Interviewer: The target is an EthD domain-containing protein: MSTSTAKPAVIITCLYPRVPEFSFNTDYYLSTHIPLAKELWGPLGMGRVSVAEVTGSPDYAYKITIEFKDLESWETALEDESTRRLGDDGKNFTNSKPVFIAGNVIG

The starting nanobody, numbered sequentially along its chain, is: QVQLVESGGGLVQAGGSLRLSCAASGSFNVLPTRGWYRQAPGKQRELVAAINLRGTINYADSVKGRFTLSRDNAKNTVYLQMNSLKPEDTAVYYCNVKLGGDYWGQGTQVTVSS

The predicted pose of the binder on its target:
């Protein structure tokens, strides 16, 4: 029995647009990129992460939902030098540039 | 992957004004902390003003009330309005973006003559 008593104050949505000649290595993403993100952002306030393949949209192929402790923690993660490694790792799995959308949890 | 272009520096008499601009040529897809630092000869680079994700602006004590930082997110540009300039404001001013560490512009010289 293990439960989290921490409730995220921020939800980040990461979207990968469909681009010409779209390419996305899902095995690499799930086995390497996501574990790297957890290693680097976990200490900075990252919580649960869920990866979904988008259905019914001509504009986006993948959607990732990322919980963060609060907006300050998200800001710290964005500024942290290690985050450059996550950005640079994108070339190893996709030709799409992600969009990050942050929102305060209100319900 | 972020390129920064500063403009607006120059020579000005004490009491005068200058407006610095910093345009980013890359796409951020977020609202990173951005701002200005300055470095006088023989001194360490110091913060002048920065605006964070939340819109909070932090000014160095030495410029409060004289300098105003603003941003135009649609143009990926930040501005530093420098009023009531003093000789001690003489420095190279550097634009900064904090996104996976620091990105710096090449710097623009501001010289304030007495």
């Amino acid at each position: 029995m293990s439960t989290s008593t921490a409730k995220p104050a921020v939800i980040i949505t990461c979207l990968y647009p469909r681009v010409p000649e779209f390419s996305f290595n899902t095995d690499y993403y799930l086995s390497t990129h996501i574990p790297l993100a957890k290693e680097l952002w976990g200490p900075l306030g990252m919580g649960r992460v869920s990866v979904a393949e988008v259905t019914g949209s001509p504009d986006y192929a993948y959607k990732i939902t990322i919980e963060f402790k609060d907006l300050e923690s998200w800001e710290t993660a964005l500024e942290d030098e290690s985050t450059r490694r996550l950005g640079d790792d994108g070339k190893n799995f996709t030709n799409s540039k992600p969009v990050f959308i942050a929102g305060n949890v209100i319900g | 992957q972020v390129q920064l272009v500063e403009s607006g520096g120059g020579l000005v008499q004490a009491g005068g004004s200058l407006r610095l601009s910093c345009a980013a040529s890359g796409s951020f897809n977020v609202l990173p902390t951005r701002g200005w630092y300055r470095q006088a000869p023989g001194k360490q680079r110091e913060l002048v003003a920065a605006i964070n994700l939340r819109g909070t602006i932090n000014y160095a004590d030495s410029v409060k009330g004289r300098f105003t930082l603003s941003r135009d997110n649609a143009k990926n540009t930040v501005y530093l309005q420098m009023n009531s300039l003093k000789p001690e404001d003489t420095a190279v001013y550097y634009c900064n973006v904090k996104l996976g560490g620091d990105y710096w512009g090449q710097g623009t010289q501001v010289t304030v003559s007495s």

Designer: Every structure and binding outcome here is computed, not measured.

Interviewer: What happens with the binder mutations L31->P in CDR1 and T56->I in CDR2?

Designer: Predicted affinity is about the same, so the starting design remains the incumbent. Neither original residue has a lasting contact with the target. The new proline only grazes target F100, and the isoleucine finds no steady partner.

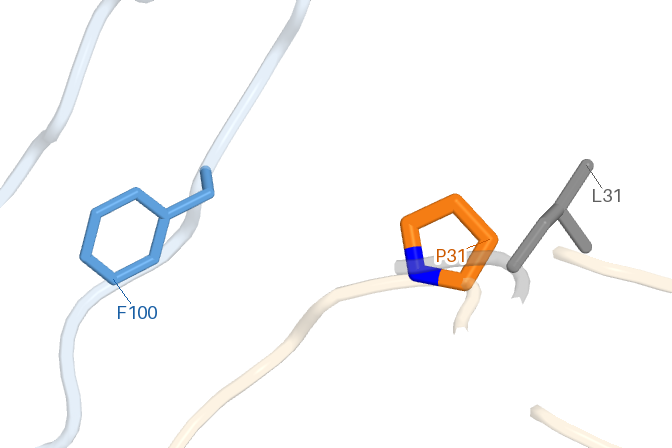
Binder L31->P is shown near target F100, with the old side chain gray, the new one orange and the target blue. These views use one predicted model apiece and draw its polar contacts as dashes; the description keeps to bonds found in a majority of the models.

Interviewer: And L53->Y, in CDR2?

Designer: The modelled interaction gets weaker, and leucine stays. Binder L53 rests against target L71 and E75, with a hydrogen bond from its backbone to E75. Tyrosine touches the same residues but trades that bond for one to the L71 backbone. Its ring may be too bulky for this patch of helix.

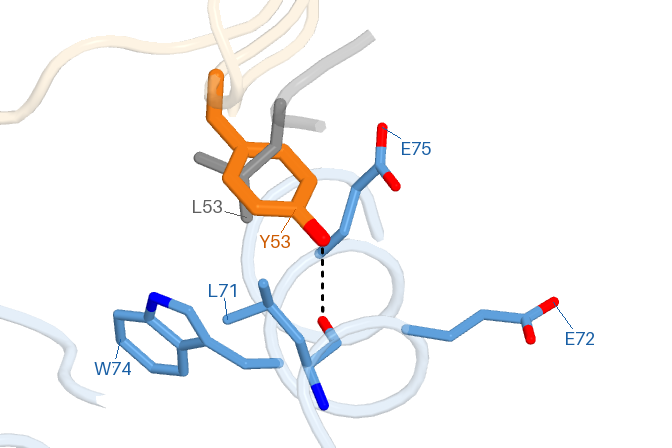
Binder L53->Y is shown with target L71, E72, W74 and E75.

Interviewer: What about L53->I, together with P32->A in CDR1?

Designer: Predicted affinity rises, making this the incumbent. Isoleucine still lies against target L71 and E75, though without the backbone hydrogen bond, and binder position 32 has no steady contact before or after. Elsewhere in CDR1, the G26 backbone gains a hydrogen bond to target K97, and F28 settles against target G87 and P98. Removing proline may let the loop rearrange, but this step cannot separate the two mutations.

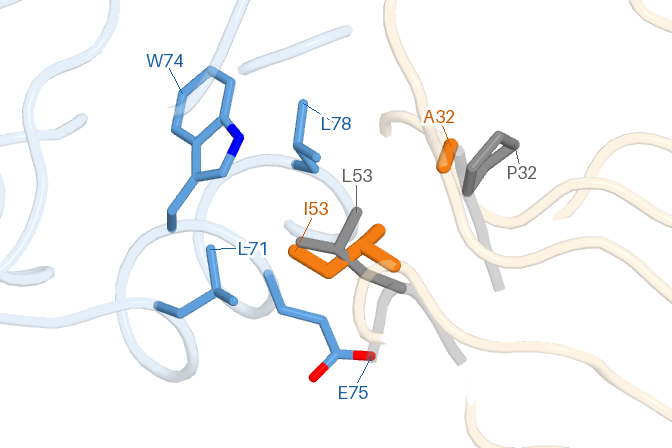
Binder L53->I and P32->A are shown with target L71, W74, E75 and L78.

Interviewer: How does I53->N fare?

Designer: The modelled interaction gets much weaker, so isoleucine is kept. Asparagine stays against target E75 but loses L71, and new contacts from binder S27 to target G87 and from binder F28 to target L86 do not compensate. Taken with the tyrosine result, this suggests that position 53 suits a medium-sized aliphatic side chain.

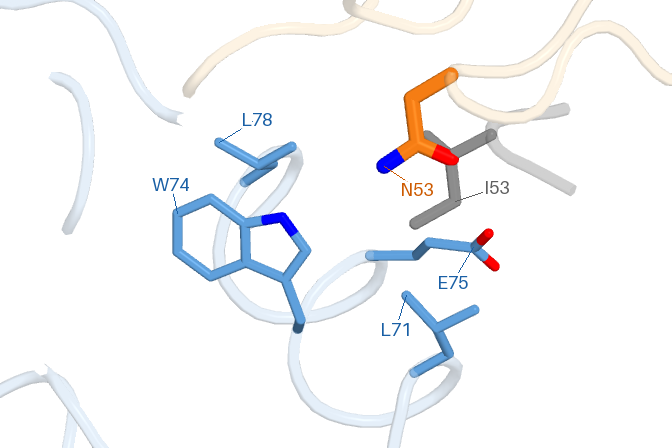
Binder I53->N appears alongside target L71, W74, E75 and L78.

Interviewer: What does G100->Y do in CDR3?

Designer: Predicted affinity falls sharply, and the incumbent stands. The glycine's backbone hydrogen-bonds to target R84 and to the backbone of target L78. With tyrosine, the binder cannot be placed reliably, so its contacts are unknown. Such a close approach of backbones probably leaves little room for a large side chain.

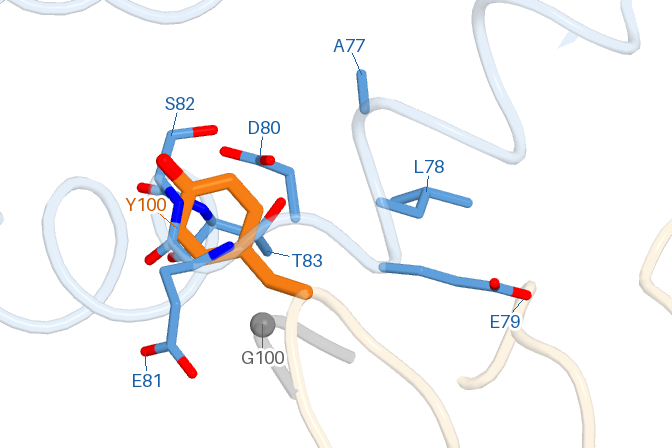
Binder G100->Y is laid onto the earlier design's pose, with target residues A77 through T83.

Interviewer: And Y103->Q, further along CDR3?

Designer: This step strengthens the modelled interaction and is carried forward. Tyrosine leans on target R84 and hydrogen-bonds to it, whereas glutamine has no persistent target contact. The contacts do not explain the gain.

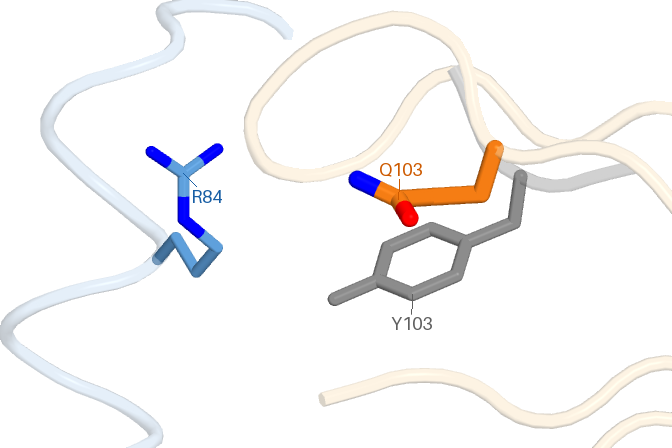
Binder Y103->Q is shown with target R84.

Interviewer: Back in CDR1, what comes of N29->G?

Designer: A large fall in predicted affinity, so asparagine stays. Binder N29 pairs its backbone with those of target P98 and F100 while lying against V99, on a target strand. Glycine retains only the hydrogen bond to F100. Losing the side chain and adding flexibility may both loosen that pairing.

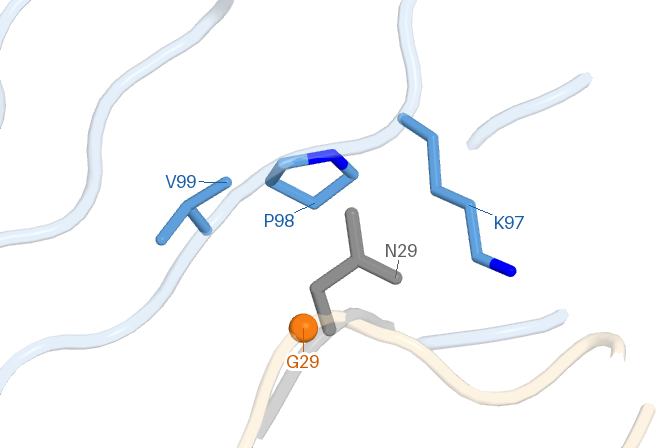
Binder N29->G is shown beside target K97, P98 and V99.

Interviewer: What about T33->R in the same loop?

Designer: Predicted affinity hardly moves, and the incumbent is unchanged. Threonine hydrogen-bonds to target E75. Arginine forms salt bridges with target E75 and E79 and lies along E79, while the backbone of binder I53 gains a hydrogen bond to E75. The charges match, but the cost of stripping water from them and fixing a long side chain may cancel the benefit.

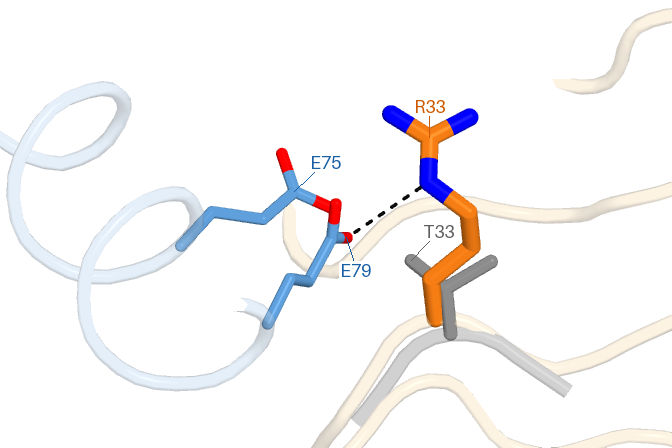
Binder T33->R appears with target E75 and E79.

Interviewer: How do S27->A and R34->M, both in CDR1, do together?

Designer: The modelled interaction gets stronger, and both join the incumbent. Serine touches target G87 and hydrogen-bonds to its backbone; alanine keeps the contact without the bond. Binder position 34 has no steady target contact as either arginine or methionine. These contacts offer no clear reason for the gain, and neither mutation can be credited alone.

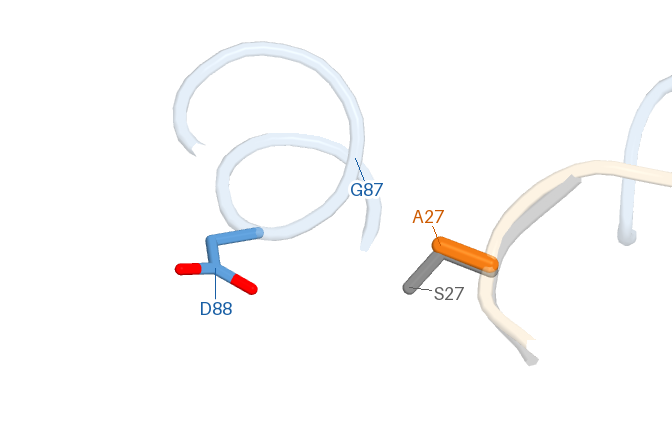
Binder S27->A is shown with target G87 and D88.

Interviewer: And V30->L, also in CDR1?

Designer: Predicted affinity falls, so valine remains. Both side chains nestle against target L78 and F100, so the partners alone do not account for it. Perhaps this hydrophobic spot fits the shorter, beta-branched valine more comfortably.

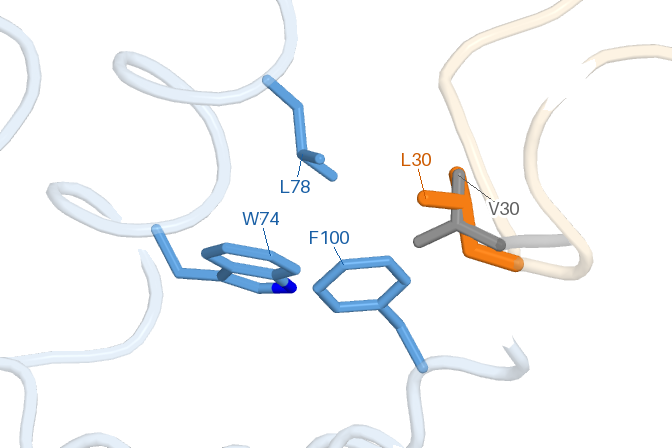
Binder V30->L is shown among target W74, L78 and F100.

Interviewer: What follows from G26->Q with A27->Q?

Designer: The modelled interaction weakens, and neither is kept. Binder position 26 still hydrogen-bonds through its backbone to target K97, and position 27 still touches target G87, but binder F28 loses its contact with target L86. One or both of the longer side chains may nudge the loop out of place.

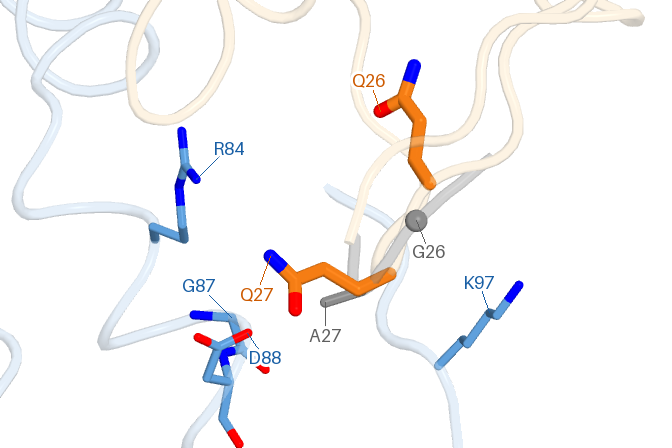
Binder G26->Q and A27->Q are shown with target R84, G87, D88 and K97.

Interviewer: Suppose A27->D is paired with G101->R in CDR3?

Designer: Predicted affinity falls steeply, leaving the incumbent in place. Aspartate gives up alanine's contact with target G87 and only brushes target K97 and P98. Binder G101 has a backbone hydrogen bond to the backbone of target E79; arginine loses it and brings a positive charge close to target R84. Repulsion could contribute, though either mutation might drive the loss.

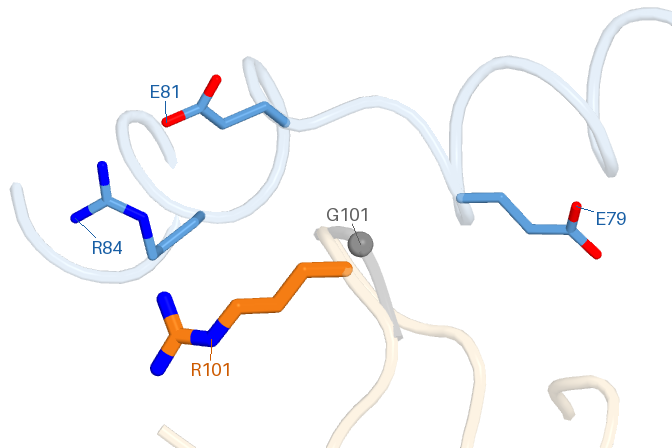
Binder G101->R is shown with target E79, E81 and R84.

Interviewer: What does G26->D do by itself?

Designer: It weakens the modelled interaction, so glycine stays. The backbone hydrogen bond to target K97 survives, but no salt bridge to that lysine appears, and binder A27 comes away from target G87. As with glutamine here, a neighbor loses a contact, which hints that glycine permits a useful loop shape.

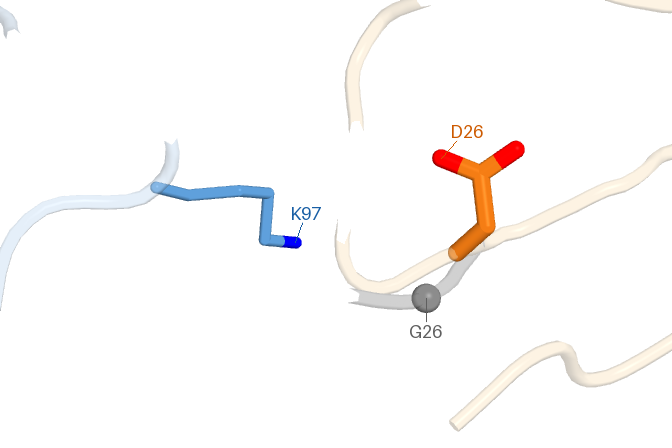
Binder G26->D appears beside target K97.

Interviewer: How about N29->L with G101->K?

Designer: The modelled interaction becomes far weaker, and the pair is dropped. Leucine preserves the backbone bonds to target P98 and F100 and the contact with V99, while lysine preserves the backbone bond to target E79. The losses lie elsewhere: binder A27 leaves target G87, and binder F28 leaves target L86. CDR1 may shift, but which mutation is responsible is unclear.

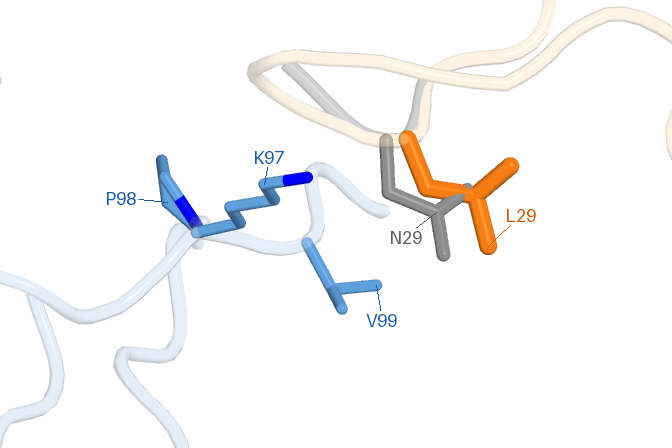
Binder N29->L is shown with target K97, P98 and V99.

Interviewer: And N29->I with G100->K?

Designer: Predicted affinity falls a long way, so the incumbent holds. Binder N29 normally bonds to the backbone of target P98 and F100, and binder G100 to target L78 and R84, but this variant has no trustworthy placement to compare. That echoes tyrosine at position 100 and would fit crowding there, although isoleucine may also contribute.

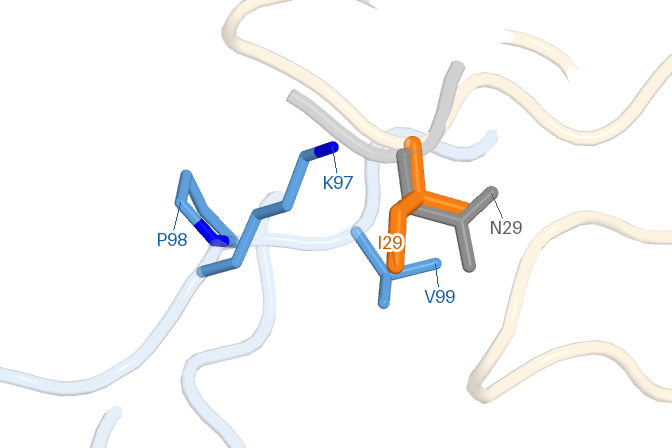
Binder N29->I appears with target K97, P98 and V99.

Interviewer: What happens with F28->A in CDR1 and K98->L in CDR3?

Designer: The modelled interaction is much weaker, and neither is adopted. In the incumbent, F28 sits against target L86, G87, P98 and F100, and K98 against target E79. The variant docks differently: alanine touches target W74, F100, I101 and A102, with a backbone hydrogen bond to W74, while leucine meets target E79, E81, T83 and R84. The aromatic ring may anchor the original pose, but this step does not isolate it.

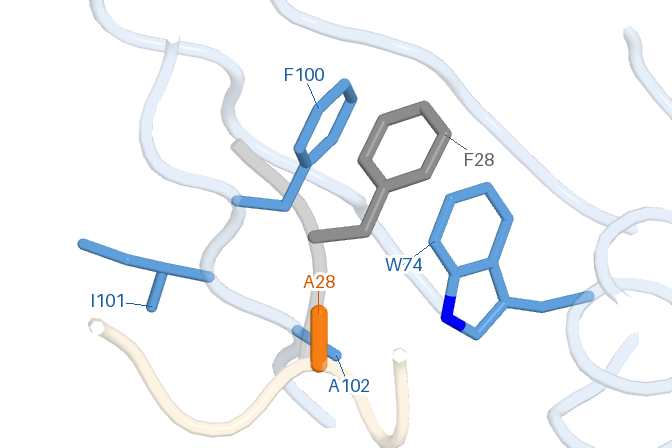
Binder F28->A is shown with the old binder laid onto the new pose, near target W74, F100, I101 and A102.

Interviewer: Which design comes out best overall?

Designer: The one carrying S27->A, P32->A, R34->M, L53->I and Y103->Q. Its predicted affinity is far higher than the starting design's, and its interface is modelled with confidence. Its sequence is: QVQLVESGGGLVQAGGSLRLSCAASGAFNVLATMGWYRQAPGKQRELVAAINIRGTINYADSVKGRFTLSRDNAKNTVYLQMNSLKPEDTAVYYCNVKLGGDQWGQGTQVTVSS

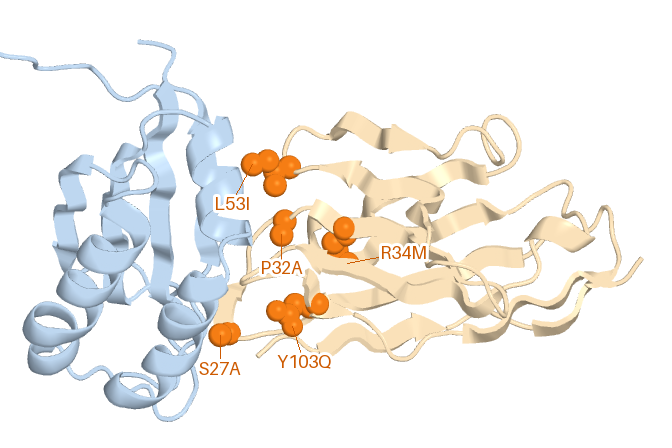
The whole final complex is shown with the target pale blue, the binder pale orange and the side chains that differ from the start as orange spheres.

Interviewer: So what does this target want from a binder?

Designer: The predictions favor close backbone pairing supported by well-sized hydrophobic side chains. In CDR1, that means glycine at 26 by target K97, a small residue at 27 against target G87, and probably an aromatic ring at 28 among target L86, G87, P98 and F100. Asparagine is favored at 29, along target P98 to F100, and valine at 30, against target L78 and F100. Threonine at 33 is enough for target E75.

In CDR2, they favor a medium aliphatic residue at 53 against target L71 and E75. In CDR3, glycines at 100 and 101 bring the backbone up to target L78, E79 and R84. Binder R54, salt-bridged to target E75, and binder L99, against target L78, also carry the interface but are never varied, while binder K98, by target E79, changes only in a pair.

The predictions argue against tyrosine or asparagine at binder position 53, glycine at 29, and larger side chains at 26, 30 or 100. Long or charged residues at 27, aliphatic ones at 29 and positive ones at 101 also look unfavorable, though that evidence comes only from paired mutations.